The binder covered a surface of short helices and loops on a MOSC domain-containing protein from a Deltaproteobacteria bacterium, where a nonpolar patch lay among several positively charged side chains. All structures and binding outcomes described here came from computational prediction, and none was measured.

Target sequence: MKTLQQLEAMWSAAPAAPRDRGTVELICVRVDRGVHRAPDAVEVTADDGVVGDRWSLAGDPARNYQITLINAAVARFVAHAGAPAIDVGDNFHVNFDLSAEALPPGARLRLGGAVVEVTPEPHTGCSTFRSRFGVDALAWVNGKPRRHLRLRGVNVRVIDPGRVCIGDVVERVC

Starting binder, a 65-residue minibinder: MSERERMRERVRAAVELYYEFKEELPGIAPDNDLDDLLLMVAETFRDEGDPLTDEERAAVRAEVA

The two are predicted to dock like this:
Amino acid sequence: MKTLQQLEAMWSAAPAAPRDRGTVELICVRVDRGVHRAPDAVEVTADDGVVGDRWSLAGDPARNYQITLINAAVARFVAHAGAPAIDVGDNFHVNFDLSAEALPPGARLRLGGAVVEVTPEPHTGCSTFRSRFGVDALAWVNGKPRRHLRLRGVNVRVIDPGRVCIGDVVERVC
Amino acid sequence: MSERERMRERVRAAVELYYEFKEELPGIAPDNDLDDLLLMVAETFRDEGDPLTDEERAAVRAEVA
Repeated sequence: MKTLQQLEAMWSAAPAAPRDRGTVELICVRVDRGVHRAPDAVEVTADDGVVGDRWSLAGDPARNYQITLINAAVARFVAHAGAPAIDVGDNFHVNFDLSAEALPPGARLRLGGAVVEVTPEPHTGCSTFRSRFGVDALAWVNGKPRRHLRLRGVNVRVIDPGRVCIGDVVERVC
Repeated sequence: MSERERMRERVRAAVELYYEFKEELPGIAPDNDLDDLLLMVAETFRDEGDPLTDEERAAVRAEVA
């Protein structure tokens, strides 16, 4: 597991993620608790979010939590031998700046064939994240000075449905 | 188990998790306030597929405030 100091050093050394045009690096479908698939492509719909994802199986699923994005570098930095990057559980790992400055709530992104909108609901590290990646990783993603960076990720909802593939463009559309 | 009893048990579990975070994080993530810790609790229940209701969130806040 990484220490807070290691995570801060890796983040400081990393190239800045783009704010205008990036890529989809990994797709995660959460088929069951702790059971993830990494398909090369997925359908995104207004009703289901990521088709096959367990979000839509909730009795009254909240649309403002429909899909999550994470900066692909953050997922790689917290990963270790016991928990690969996909274990963060976010639907799309993107090479894109997810900070509040780059993507305020209401901002829209194209993800391949789909369009999504950033919701106001914060995405924060939880007990499961702590158990997988350790308390230092939890402190790193949840720390108040780093909150504006949205290291744990962002919540988005579907505006226009479509197909999303690994390598597809991520770009701000408004 | 009655709906009321189930709610009380879920609120107790959420309060316990709140204090677990409160005790664990101050040396590592200083400046997390009541609202930040409550968000971490709520997110834990959401991740498990059984999100806290608005009533349960209010009850947890009332207990720990």

The binder met this surface with two helices and the loop between them. In the first helix, F21, L25 and I28 lay over the target's nonpolar V135, L138 and A139, while E20 and E24 formed salt bridges with target R130. The loop passed over target K144. The second helix ran along the target's stretch from P122 to T128, with binder D36 pairing with target K144 and R147, and binder D47 with target R54. Each trial mutated the current lead, the best design up to that point, and was compared with it.

Trial 1 was N32L+L39D. In the binder's loop, N32 had only grazed target N142, G143 and K144, while L39 in the second helix had rested on target P122. Taken as a pair, the mutations appeared to favor binding in the prediction, and both entered the current lead. L32 settled against N142, whereas D39 made little contact. Elsewhere, binder L25 reached target A139, and binder E43 gained contact with target H123 and a hydrogen bond to the T124 backbone. The binder may have seated itself more closely, but neither mutation could be credited separately.

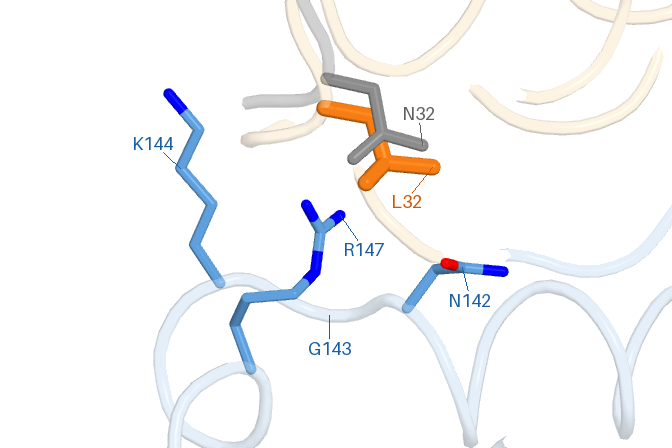
N32L is shown near target N142, G143, K144 and R147, with the old side chain in gray, the new one in orange and the target's residues in blue. Dashes in these pictures mark polar contacts in a single prediction; the discussion ignores those that don't recur across predictions.

Trial 2 was I28K, at a first-helix position where isoleucine had touched target V135 and A139. The mutation left the modelled binder about as sticky toward the target as before, and it was not kept. The lysine still lay against V135 and formed a salt bridge with target D136, as suits a side chain with a hydrocarbon stem and a charged tip. However, binder E43 lost its hydrogen bonding to target T124, and binder R46 its salt bridge with target E121. The gains and losses may have cancelled.

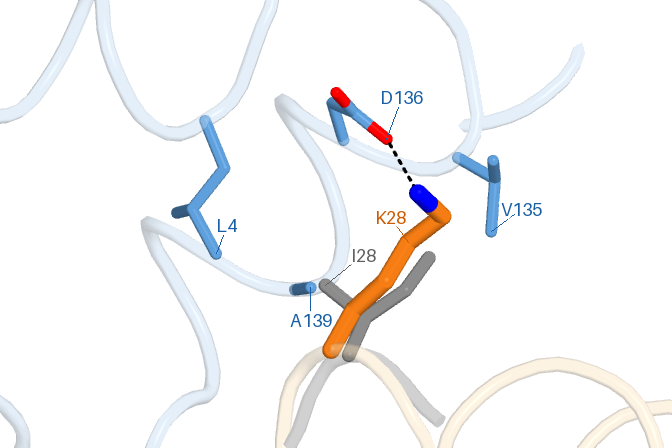
I28K is shown with target L4, V135, D136 and A139.

Trial 3 was F21L+L25T, both in the first helix. F21 had contacted target S127, R130 and L138, and L25 had covered target V135, L138 and A139. Predicted binding suffered badly, so the current lead stayed. L21 retained only S127, T25 made no lasting contact, and binder M40 lost touch with target N142. Shrinking both side chains, and making one polar, probably left the nonpolar patch poorly covered.

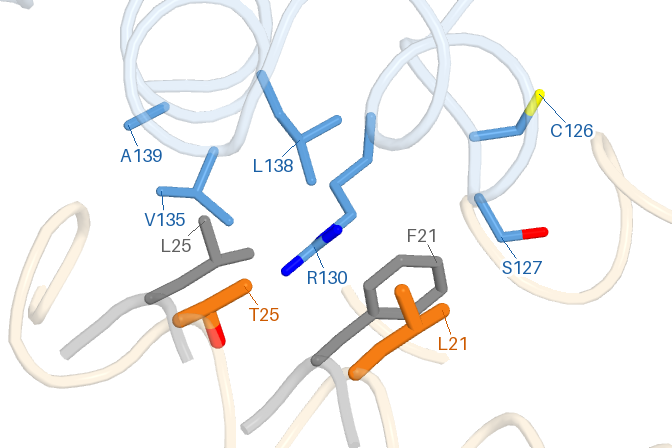
F21L+L25T is shown with target C126, S127, R130, V135, L138 and A139.

Trial 4 was I28K+T44S. I28 still lay on target V135 and A139, and T44, in the second helix, had hydrogen-bonded to the backbone of target S127. The computed outcome was a more stable complex, and both mutations were carried forward. K28 again paired with target D136. S44 kept the backbone bond and also bonded to the S127 side chain, while binder L17 came into contact with S127. Since I28K alone had been neutral, T44S probably made the difference, by itself or in concert with the lysine. Serine keeps threonine's hydroxyl but lacks its methyl group, which may have allowed a closer fit.

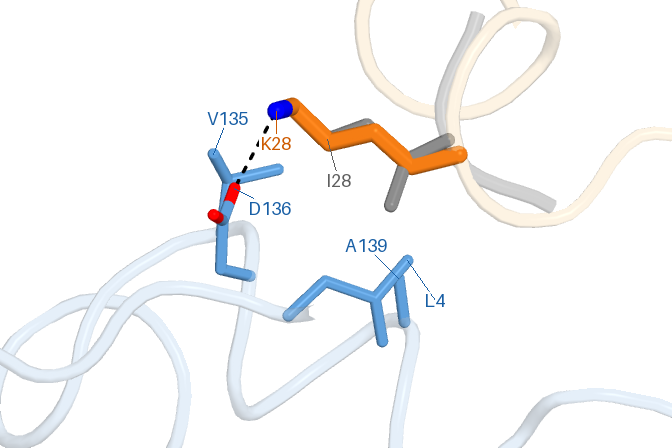
I28K is shown beside target L4, V135, D136 and A139.

Trial 5 was D36E+E48D, both in the second helix. D36 had formed salt bridges with target K144 and R147, and E48 had paired with target R33. Together, the mutations appeared to disfavor predicted binding strongly, and they were dropped. E36 touched both partners but kept a salt bridge only with R147. D48 still paired with R33, but neighboring binder D47 lost its salt bridge with target R54. Both mutations preserved charge, so side-chain length probably mattered at one or both positions.

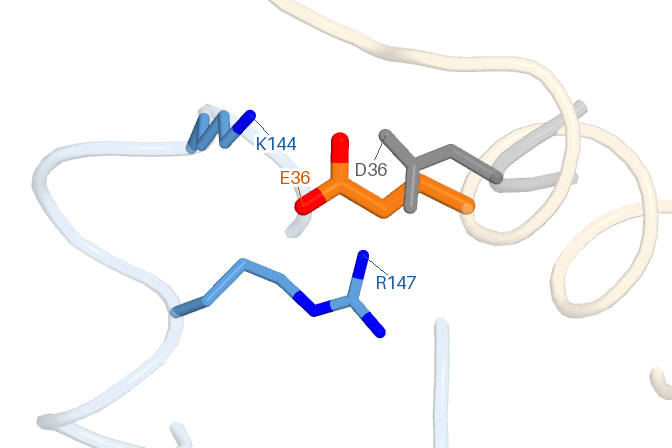
D36E is shown with target K144 and R147.

Trial 6 was K28V+R46W. K28 had contacted target V135 and D136, and R46, in the second helix, had lain against target Y65 and hydrogen-bonded to it. The pair rendered the binder much less sticky in the prediction and was set aside. V28 touched target L4 and A139 instead, and W46 lay against target W55 and Y65 without the hydrogen bond. Isoleucine had served about as well as lysine at position 28, so losing the D136 salt bridge seemed an incomplete explanation. Valine's shorter reach or tryptophan's bulk may have contributed.

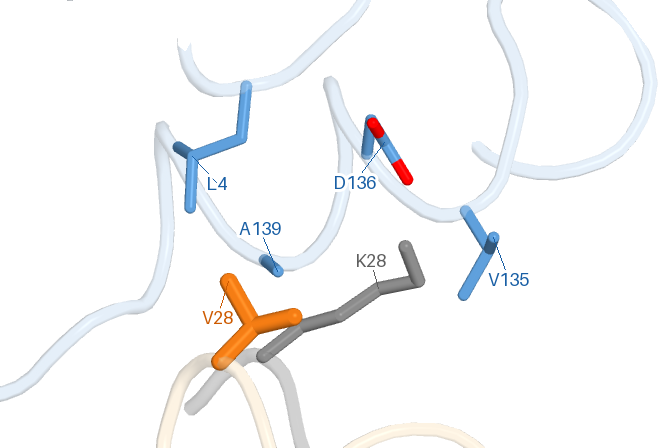
K28V is shown with target L4, V135, D136 and A139.

Trial 7 was R46Q+E48Q, replacing the binder residues that had hydrogen-bonded to target Y65 and formed a salt bridge with target R33. In the computed comparison, this hurt binding severely, and the current lead was unchanged. Q46 still touched Y65 but no longer bonded to it, and Q48 held R33 only through its own backbone. Glutamine is polar but uncharged, so either lost charge might have mattered, and this trial could not separate them.

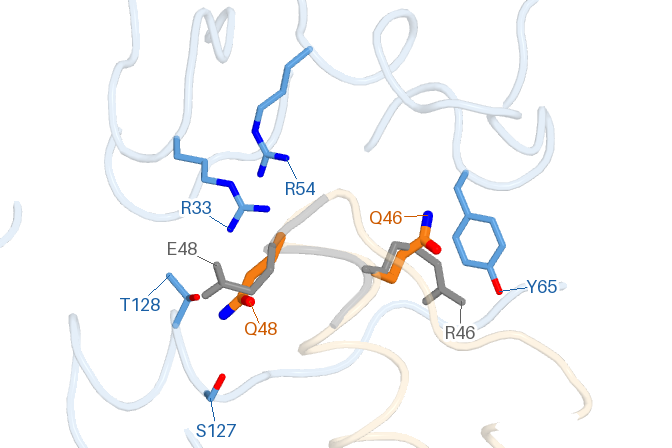
R46Q+E48Q is shown with target R33, R54, Y65, S127 and T128.

Trial 8 was D31E+S44F. In the binder's loop, D31 had rested against target K144, while S44 had hydrogen-bonded to target S127. The predicted outcome was a greatly destabilized complex, and neither mutation was kept. E31 gained hydrogen bonds with K144 and touched target P145. F44 contacted S127 but had no hydroxyl to offer it, and binder D47 lost its interactions with target R54, C126 and T128. A large ring in serine's place may have pushed this end of the helix away.

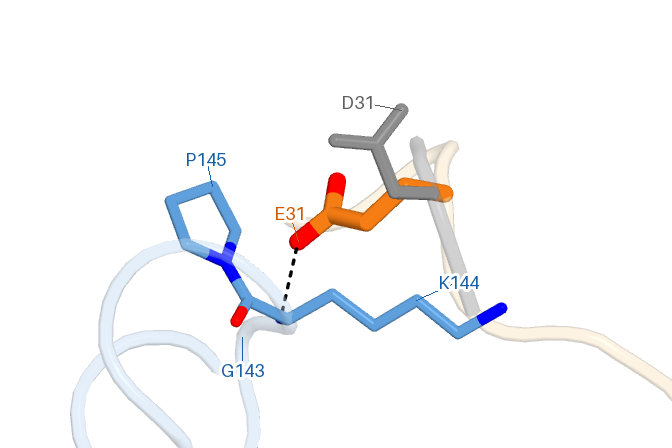
D31E is shown with target G143, K144 and P145.

Trial 9 was D36E+E43F. D36 had paired with target K144 and R147, and E43, further along the second helix, had hydrogen-bonded to target H123 and touched C126. Taken together, these mutations appeared highly unfavorable for modelled binding and were discarded. E36 again lost the K144 salt bridge. F43 lay against target Y65 and H123, but its ring could not replace the hydrogen bond, and binder L25 slipped off target L138. Either lost polar interaction could have contributed.

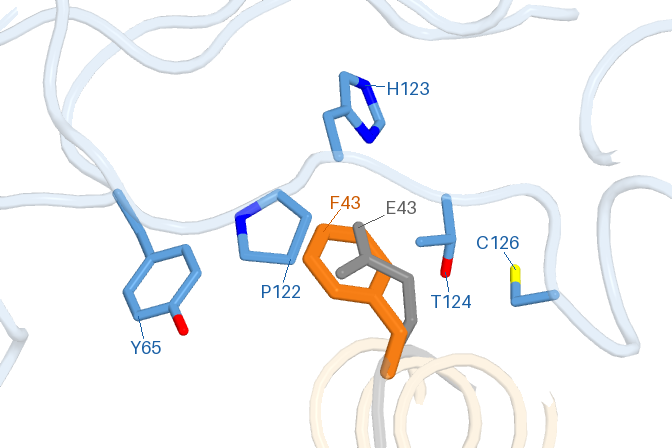
E43F is shown with target Y65, P122, H123, T124 and C126.

Trial 10 was F21L+L32V. F21 had lain on target S127 and L138, while L32 by now only brushed target N142, K144 and R147. The modelled binder became far less sticky, so the current lead stood. L21 touched only target R130, V32 remained marginal, and binder M40 also lost contact with L138. As in trial 3, leucine at position 21 failed to reach L138, which suggested that the larger ring was useful, although F21L was never tested alone.

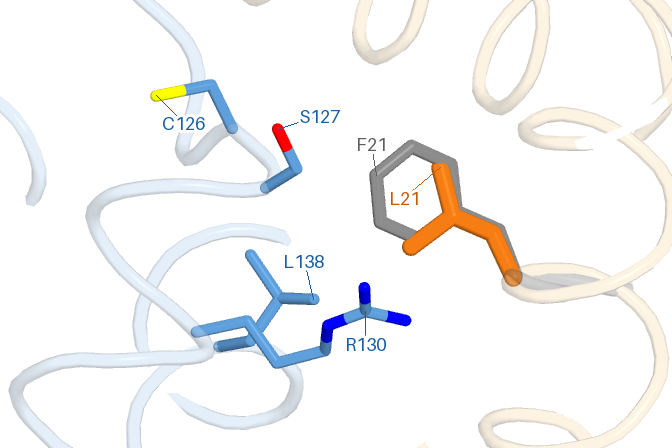
F21L is shown with target C126, S127, R130 and L138.

Trial 11 was A29S+S44E. A29, in the binder's loop, had sat against target A139, and S44 had bonded to the backbone and side chain of target S127. Evaluation predicted a large loss of binding, and the pair was not adopted. S29 hardly met A139. E44 preserved the bonding to S127, yet the first helix lost the contacts of binder L17 with target S127, E20 with R130, and F21 with L138. A longer residue at position 44 or a polar one at 29 may have shifted that helix.

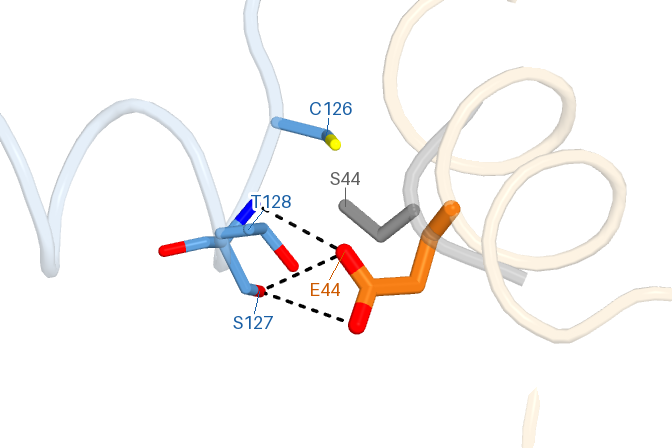
S44E is shown with target C126, S127 and T128.

Trial 12 was P26A, at a first-helix position that had made no persistent contact with the target. The computed outcome was a stabilized complex, and A26 joined the current lead. The alanine made no lasting contact either, but binder F21 gained target C126, D39 gained P122, and E43 bonded to the T124 backbone, while binder R46 lost its hydrogen bond to target Y65. Proline lacks the backbone hydrogen that helices use for bonding, so replacing it may have let the helix settle into a better shape.

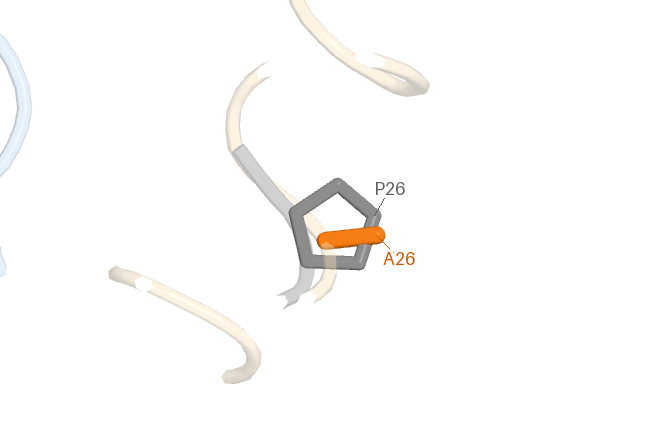
P26A is shown with no target residue close enough to be drawn.

Trial 13 was D33E, in the binder's loop, where aspartate had formed a salt bridge with target K144. Taken on its own, the mutation appeared neutral for predicted binding, and D33 stayed. Glutamate made the same salt bridge, probably because the loop and the flexible lysine could accommodate its extra length.

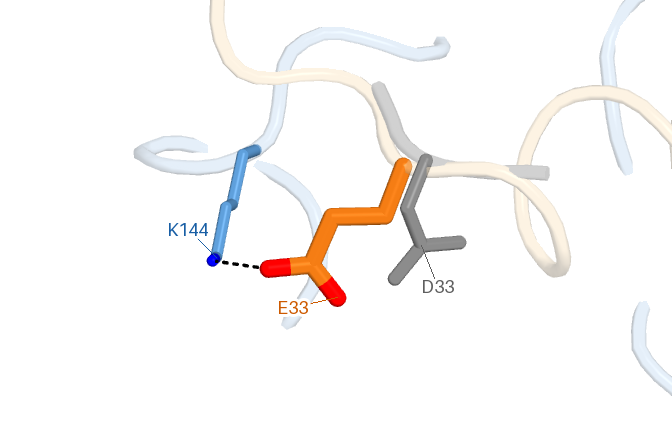
D33E is shown with target K144.

Trial 14 was E48Q, changing the binder residue that had paired with target R33. It left the binder about equally sticky in the prediction and was not carried forward. Q48 lay against R33 and hydrogen-bonded to it and to target T128, apparently making up for the salt bridge. This pointed to R46Q as the likelier source of the loss in trial 7, though the current lead had since acquired P26A.

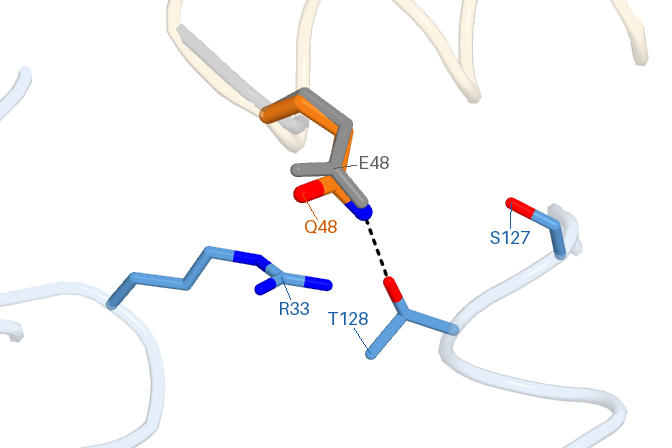
E48Q is shown with target R33, S127 and T128.

Trial 15 was L25D, at the first-helix leucine that had covered target L138 and A139. The mutation hurt computed binding greatly, so the leucine remained. D25 made no stable contact, binder F21 lost target C126, and binder K28 came away from target V135 and D136. Like threonine in trial 3, this smaller, more polar residue seemed unable to cover the nonpolar patch, and here a single mutation was enough to cause the loss.

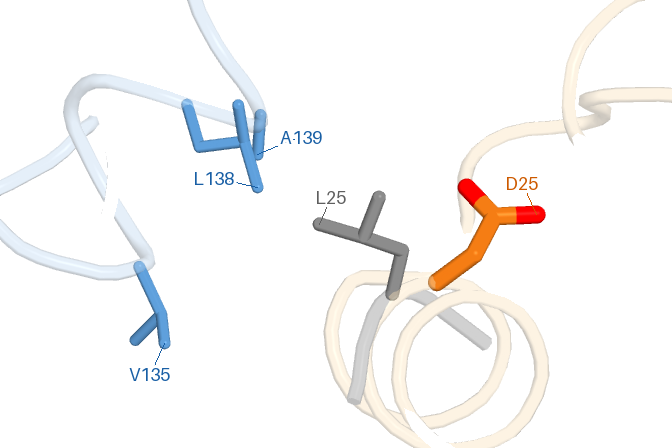
L25D is shown with target V135, L138 and A139.

Trial 16 was D31I+M40Q. D31 had touched target K144, and M40, in the second helix, had lain against target L138 and N142. The predicted complex was much less stable, and both mutations were rejected. I31 scarcely reached K144, and Q40 hydrogen-bonded to N142 but gave up L138. Binder D39 also lost target P122, and binder R46 its salt bridge with target E121. Uncovering L138 or removing an acid beside K144 could each have been costly.

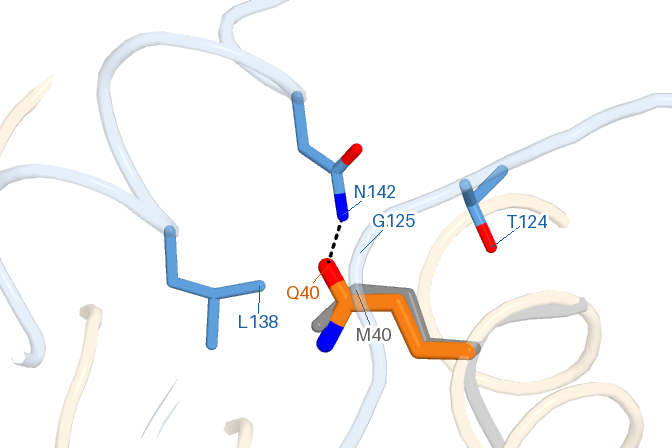
M40Q is shown with target T124, G125, L138 and N142.

The best design overall came from trial 12 and carried P26A+I28K+N32L+L39D+T44S. Its predicted binding was far better than that of the starting binder, and its interface was modelled with confidence.

Final binder: MSERERMRERVRAAVELYYEFKEELAGKAPDLDLDDLLDMVAESFRDEGDPLTDEERAAVRAEVA

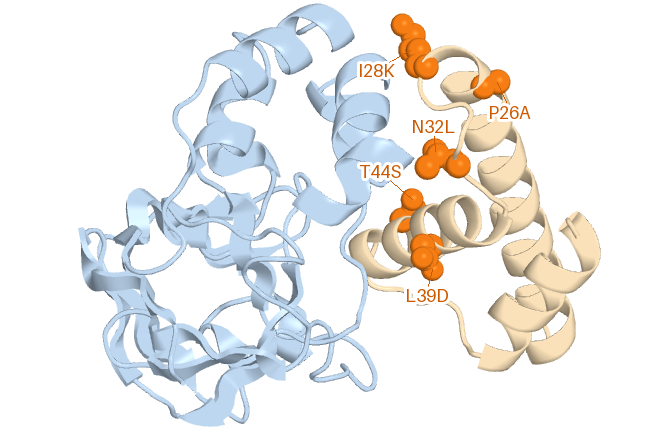
The whole final complex is shown with the target in pale blue, the binder in pale orange and the side chains that differ from the start as orange spheres.

For this target, the predictions favored covering L138 and A139 with nonpolar binder side chains. The clearest case was leucine at binder position 25, with support from paired mutations for F21, M40 and the small A29. At the edge of that patch, binder position 28 accepted isoleucine or a lysine reaching target D136. A small hydroxyl-bearing residue at binder position 44 suited target S127, and alanine was preferred to proline at position 26, away from the interface.

Around that center, the favored designs matched the target's charges and polar groups. Binder E20 and E24 faced target R130, D33 and D36 faced K144, with D36 also reaching R147, and D47 faced R54. Binder E43 bonded to target H123 and T124, and R46 lay by Y65 and E121. Binder position 33 tolerated either acid, and position 48 either glutamate or glutamine. The predictions argued most directly against a short, charged residue at position 25. With less certainty, because these mutations came in pairs, they also argued against shrinking F21, making M40 polar, lengthening D36, enlarging S44, or replacing E43 or R46.